Scientist: How does a helical binder cover a β-sheet face whose exposed aromatic and aliphatic side chains are ringed by polar ones? The target is a CspA-family cold shock protein from Rhodobacterales.

Target sequence: MLGLVLWFNPEARVGMIWCDDQGPLAFLAPEVDLPHGREALDCGDQITFSVEMRDDVRYVRDVLSVTSAMGATDPREILAGYHSTREAESHLSIVA

Starting minibinder: NNSSSLSSSELLDLIKRLLKRLRKSFKKVFPRIKKFFKKLFAKKGGDESDFDEWIKKEGDEMMSQAEETLVAFLKRLAANQ

Computed backbone of the complex, before any changes:
């Protein structure tokens, strides 16, 4: 699953992730390891991750990759899950 | 004229819809965040009355930051035509 880091607290190592399926936010708890020896995430980072549901709240299970906002994966990858069609015109490159 | 991009109206509508979803989902996630912070605050020897005041402020800041991040992301998408 692809997500956008909306908020992250480096002291508590908790975060809140916008998910590409337009489903619930995912909660990132401190026990979840970050790849490549990362210690923190930044607002606007993009992650690939797996999730689990616990008491009607989506939790991050594994973080597989992190792309910083400055070296970002094309934002169209996140919105590709919303745009199940190319119903739109050639302008999709702008939105997606 | 330059119709190759989202109009300002279309972008505003997208932002509004996604912020509404964000706010709805935040209400479900925040109690989990709050419980975790309460445990951490207690381990540091914090007083419960200090935590209640602190977490109210943190919750507002968290929501504001989350909204700013999402809006900035959507504006960046609209700008990358």
């Amino acid at each position: 699953m692809l997500g956008l880091v909306l908020w992250f607290n480096p002291e508590a190592r908790v975060g809140m992730i916008w998910c590409d399926d337009q489903g619930p936010l995912a909660f990132l708890a401190p026990e979840v390891d970050l790849p490549h020896g990362r210690e923190a995430l930044d607002c606007g980072d993009q992650i690939t991750f797996s999730v689990e549901m616990r008491d009607d709240v989506r939790y991050v299970r594994d973080v597989l990759s992190v792309t910083s906002a400055m070296g970002a994966t094309d934002p169209r990858e996140i919105l590709a899950g919303y745009h199940s069609t190319r119903e739109a015109e050639s302008h999709l490159s702008i939105v997606a | 004229n330059n119709s190759s991009s989202l109009s300002s109206s279309e972008l505003l509508d997208l932002i509004k819809r996604l912020l509404k979803r964000l706010r709805k989902s935040f209400k479900k996630v925040f109690p989990r965040i709050k419980k975790f912070f309460k445990k951490l605050f207690a381990k540091k020897g914090g007083d419960e009355s200090d935590f209640d005041e602190w977490i109210k402020k943190e919750g507002d800041e968290m929501m504001s930051q989350a909204e700013e991040t999402l809006v900035a992301f959507l504006k960046r998408l609209a700008a990358n035509q």

Colleague: It lays two helices across the sheet. The first meets target Trp18, Leu25 and Phe27, the second meets target Leu4 and Leu6, and both reach target Trp7. All structures and binding outcomes here are computed, and none is measured.

Scientist: What do the binder mutations Ser3Pro and Gln81Glu do together?

Colleague: Predicted binding is unchanged. These positions lie in the terminal loops and make no steady target contact before or after. Binder Leu22 slips off target Leu6 without apparent cost.

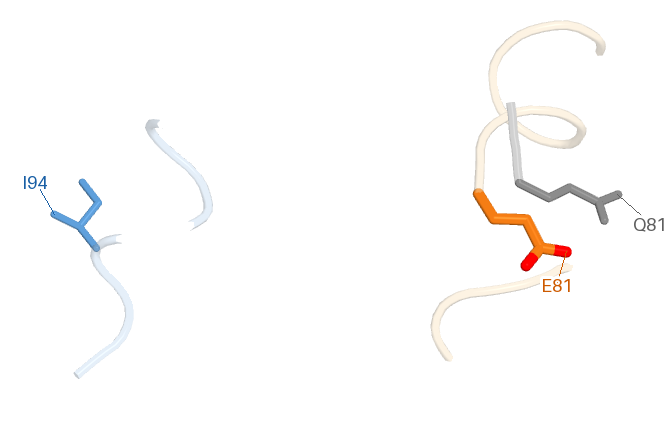
Gln81Glu near target Ile94, with the old side chain gray, the new one orange and target residues blue. Dashes in these pictures mark polar contacts in a single prediction; the description keeps to bonds found in a majority of the models.

Scientist: And Ile33Arg, in the first helix?

Colleague: This mutant scores far below the parent sequence. Isoleucine rests against target Trp7 and Phe27, whereas arginine yields no reliable binding arrangement. A long, charged side chain probably suits this nonpolar patch poorly.

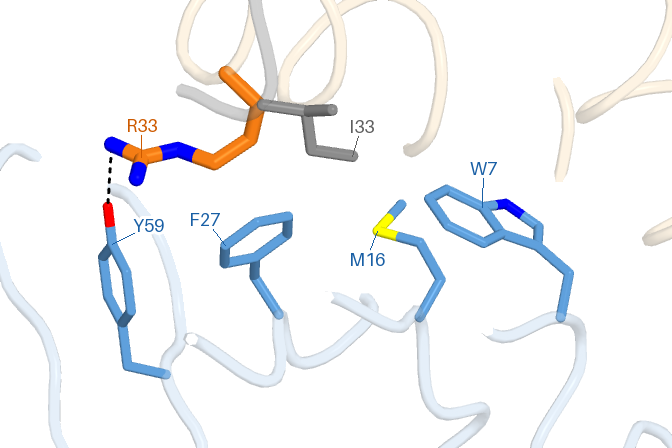
Ile33Arg with target Trp7, Met16, Phe27 and Tyr59.

Scientist: What about Leu22Pro, earlier in that helix?

Colleague: It is predicted to impair binding. Leucine spans target Leu6, Trp18 and Leu25, but proline reaches only Leu25. Lost packing and a disturbed helix likely outweigh a new contact between binder Leu18 and target Tyr82.

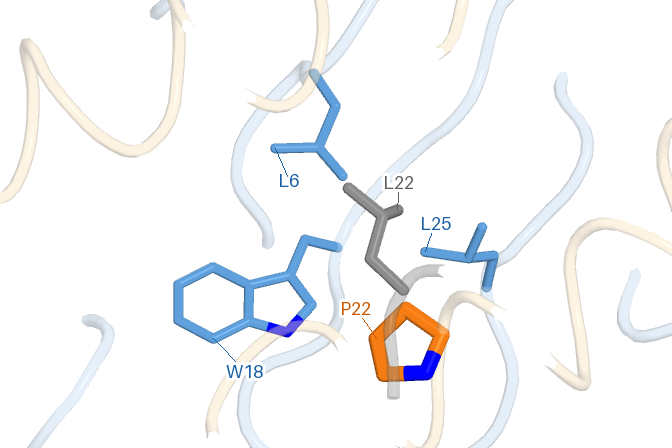
Leu22Pro with target Leu6, Trp18 and Leu25.

Scientist: How do Met62Ile and Gln65Ile fare in the second helix?

Colleague: Predicted binding is improved, and this mutant becomes the parent sequence. Both positions still touch target Trp7, though 65 loses target Cys43. Compact, nonpolar side chains may fit the indole ring better than flexible methionine and polar glutamine, but neither mutation can be credited alone.

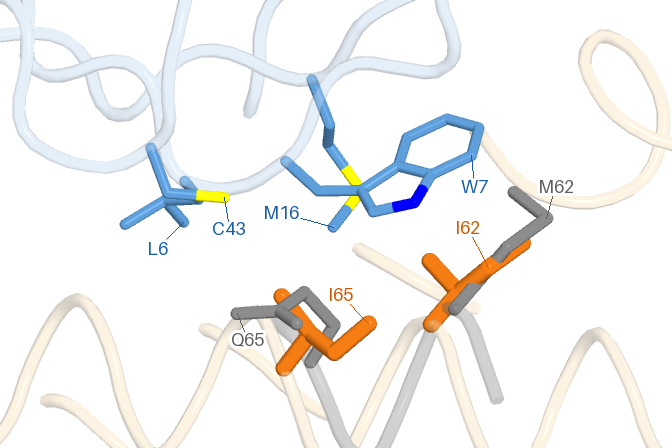
Met62Ile and Gln65Ile with target Leu6, Trp7, Met16 and Cys43.

Scientist: Suppose the first helix takes Ile33Tyr and Phe36Tyr?

Colleague: That mutant is predicted to bind more weakly. Tyr33 keeps target Trp7 and Phe27, adds Val14 and Met16, and hydrogen-bonds to the Gly15 backbone. Tyr36 keeps its packing and hydrogen-bonds to target Glu31. However, binder Val29 loses target Met16 and Leu25, and binder Arg21 loses its hydrogen bond to target Gln22. The added bulk may unseat the helix, though either tyrosine could be responsible.

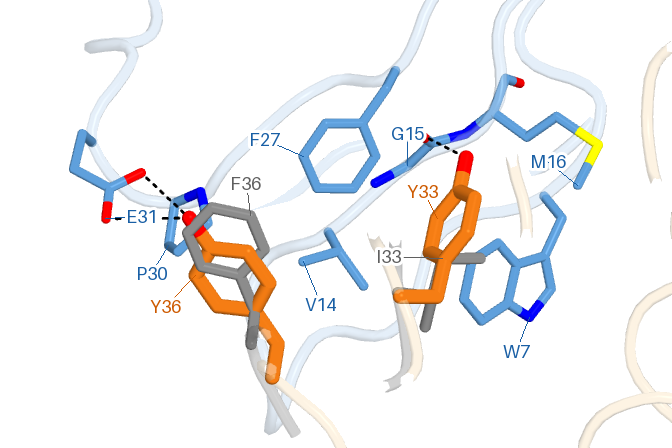
Ile33Tyr and Phe36Tyr with target Trp7, Val14, Gly15, Met16, Phe27, Pro30 and Glu31.

Scientist: Does Glu61Met, in the second helix, matter?

Colleague: The mutant scores level with the parent sequence. Neither side chain steadily touches the target, so methionine seems to have nothing there to bury against.

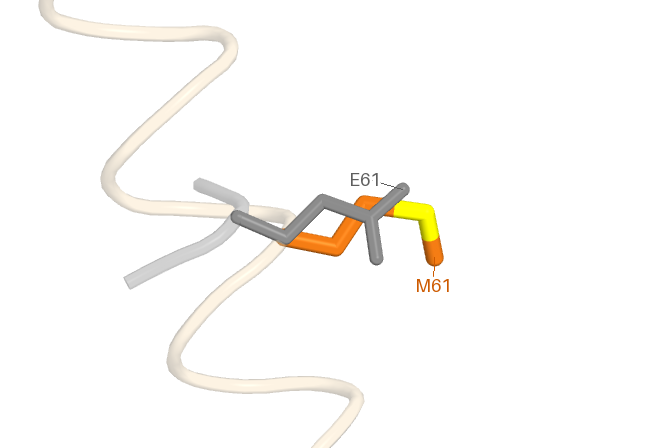
Glu61Met, with no target residue close enough to draw.

Scientist: And Leu70Phe, further along?

Colleague: Predicted binding stays about the same. The ring keeps target Trp18 and adds Leu6, but binder Leu18 loses Trp18 and Arg21 loses its bond to target Gln22. The gains and losses may cancel.

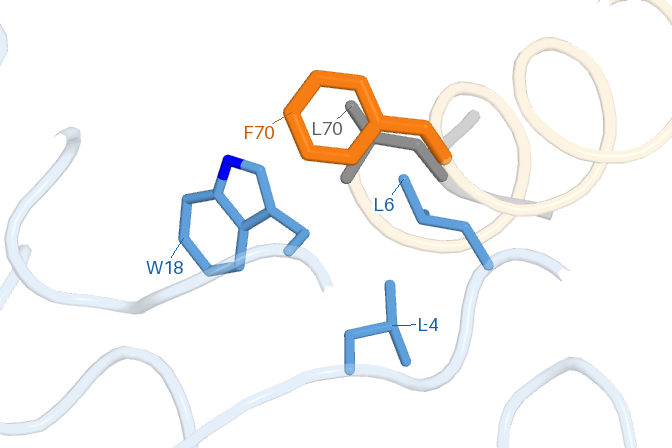
Leu70Phe with target Leu4, Leu6 and Trp18.

Scientist: What happens with Ser4Thr, in the N-terminal loop?

Colleague: Predicted binding is unchanged. Serine only grazes target His83, and threonine has no lasting contact. The binder shifts and its Phe73 leaves target Pro75 and Ile78, suggesting those contacts contribute little.

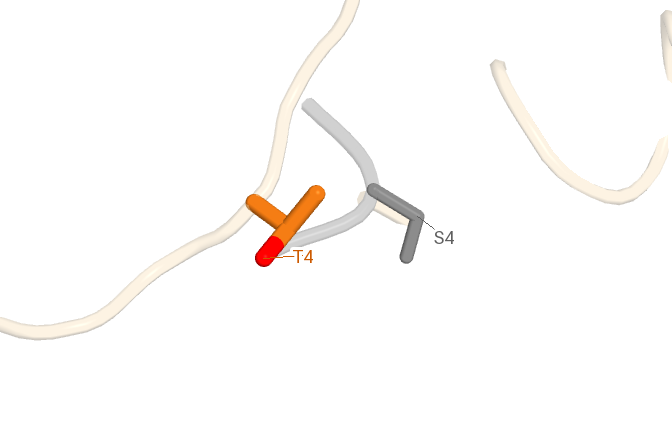
Ser4Thr, with the old binder overlaid on the new pose and no target residue close enough to draw.

Scientist: What about Leu14Tyr and Phe73His, one in each helix?

Colleague: Together they score alongside the parent sequence. Position 14 trades packing against target Tyr82 for a glancing touch on Gln22. The smaller, more polar histidine keeps target Leu4 but loses Pro75, Ile78 and Leu79. This edge of the site appears tolerant.

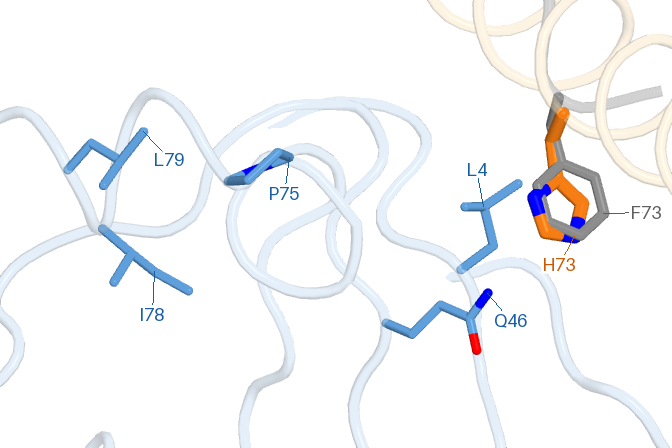
Phe73His with target Leu4, Gln46, Pro75, Ile78 and Leu79.

Scientist: And Ile33Pro?

Colleague: Predicted binding is greatly reduced. Proline keeps target Phe27 but loses Trp7. Binder Phe36 gains target Ala29, yet the Arg21 hydrogen bond goes, as do binder Ser25's bond to the target Leu25 backbone and binder Lys28's salt bridge with target Asp56. Proline cannot donate a backbone hydrogen bond, so helix distortion could explain these distant losses.

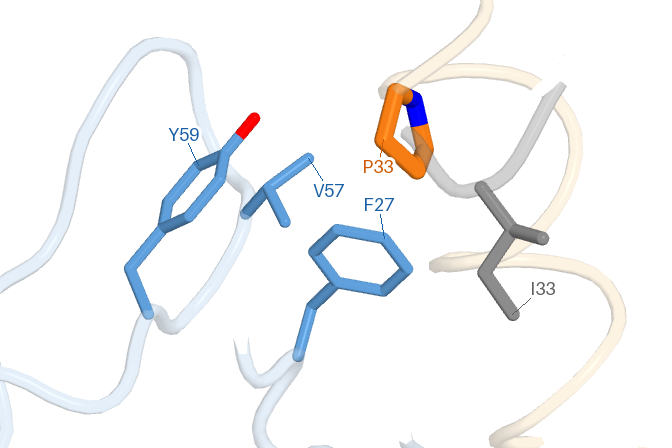
Ile33Pro with target Phe27, Val57 and Tyr59, the old binder overlaid on the new pose.

Scientist: How about Ser4Ala with the first-helix mutation Leu18Gln?

Colleague: The pair leaves predicted binding unchanged. Alanine loses the faint touch on target His83. Glutamine replaces packing against target Trp18 with hydrogen bonds to Trp18 and Gln22, plausibly an even exchange. As the binder shifts, its Thr69 gains target Leu4 and its Phe73 loses target Pro75 and Ile78.

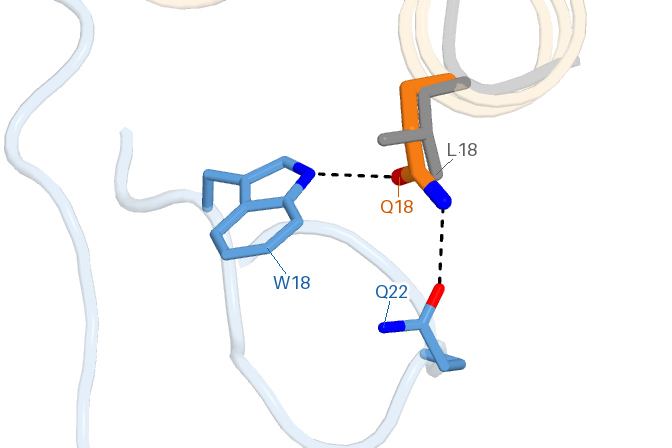
Leu18Gln with target Trp18 and Gln22, the old binder overlaid on the new pose.

Scientist: What does Phe37Leu do in the first helix?

Colleague: It is predicted to improve binding, so it joins both new isoleucines in the parent sequence. Phenylalanine packs against target Trp7, Asn9 and Ala12, while leucine merely brushes the latter two. The binder shifts, and Arg21 loses its hydrogen bond to target Gln22. These losses don't explain the gain, though a smaller side chain may let the helix settle better.

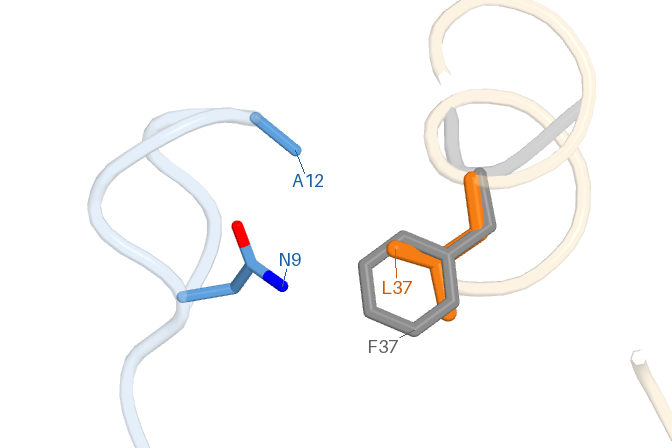
Phe37Leu with target Asn9 and Ala12, the old binder overlaid on the new pose.

Scientist: And Glu68Ala, in the second helix?

Colleague: Predicted binding holds steady. Neither residue engages the target consistently, so this charge seems dispensable.

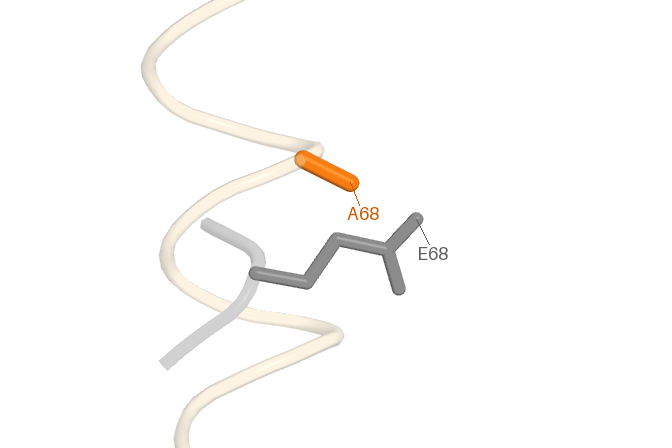
Glu68Ala, with no target residue close enough to draw.

Scientist: What if Leu18Gln comes with Phe36Trp?

Colleague: The mutant scores about the same as the parent sequence. Gln18 again hydrogen-bonds to target Trp18 and Gln22. The larger ring at 36 keeps target Val14, Phe27 and Pro30 and reaches Glu31. Binder Ile33 gains target Met16, while binder Leu22 loses target Trp18, perhaps offsetting the added packing.

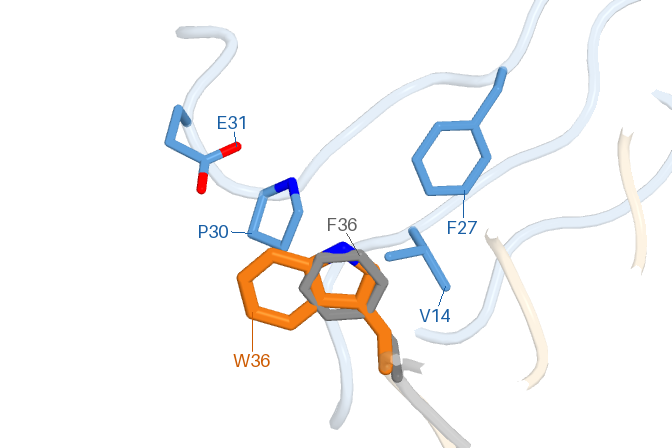
Phe36Trp with target Val14, Phe27, Pro30 and Glu31.

Scientist: And Leu18Gln with Glu61Met?

Colleague: Predicted binding is unchanged. Gln18 makes the same hydrogen bonds, and Met61 finds no steady partner. Binder Arg21 now lies against target Trp18 and bonds to the target backbone at Cys19 and Gly23, but binder Leu22 loses Trp18. These polar contacts may simply replace the packing.

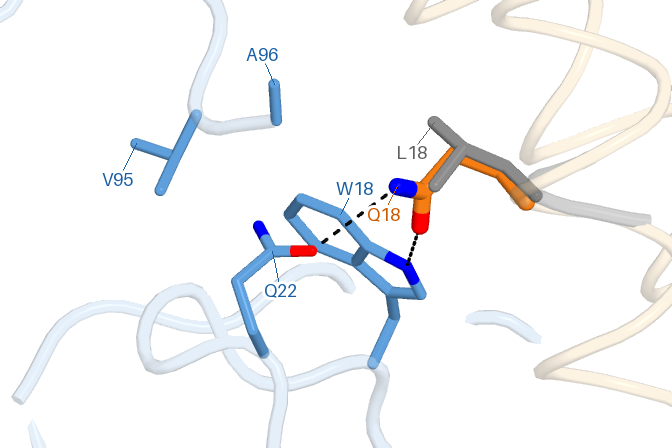
Leu18Gln with target Trp18, Gln22, Val95 and Ala96.

Scientist: What about Glu61Met alone in the current parent sequence?

Colleague: It again has no appreciable effect on predicted binding. Neither glutamate nor methionine holds a target contact.

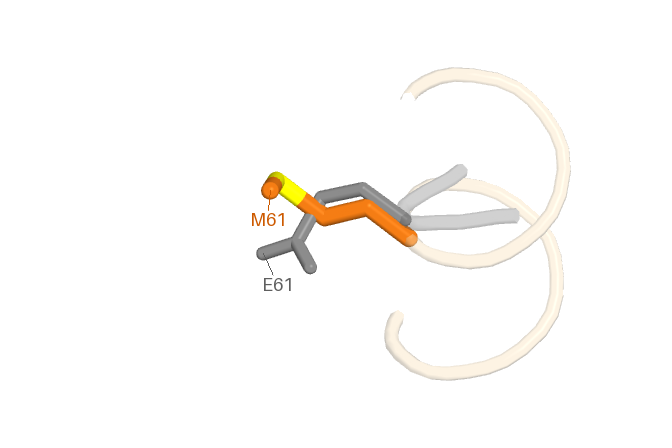
Glu61Met, with no target residue near enough to show.

Scientist: Which design comes out best?

Colleague: The one carrying Phe37Leu, Met62Ile and Gln65Ile. It is predicted to bind far more tightly than the start, with a confidently modelled interface.

Final sequence: NNSSSLSSSELLDLIKRLLKRLRKSFKKVFPRIKKFLKKLFAKKGGDESDFDEWIKKEGDEIMSIAEETLVAFLKRLAANQ

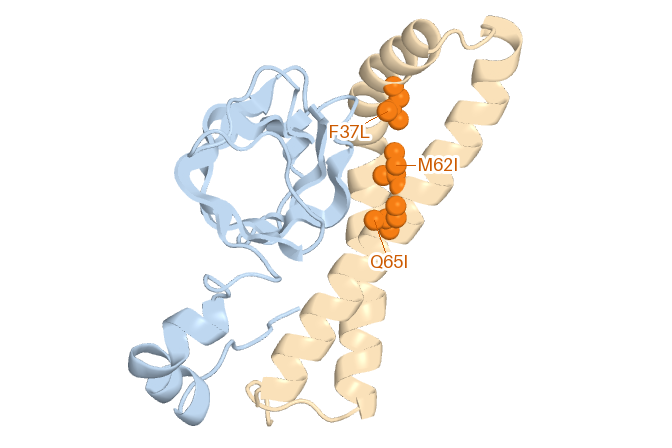
The final complex, with the target pale blue, the binder pale orange and side chains that differ from the start as orange spheres.

Scientist: So what does this target want from a binder?

Colleague: The predictions favor medium-sized aliphatic side chains over its aromatic face: Ile33 against target Trp7 and Phe27, Leu22 against target Leu6, Trp18 and Leu25, and the Ile62 and Ile65 pair against target Trp7. They prefer leucine to phenylalanine at binder position 37, while an aromatic ring at 36 covers target Val14, Phe27 and Pro30.

The modelled polar anchors are binder Ser25 and Thr69, bonded to the target backbone, and binder Lys28 and Lys44, paired with target Asp56 and Glu11, though their individual contributions are untested. Binder position 18 accepts leucine or glutamine, and the mutations at the termini, 61 and 68 offer no predicted gain.

The predictions disfavor proline at 22 or 33, arginine at 33, and paired tyrosines at 33 and 36. On this surface, fit appears to matter more than added contacts.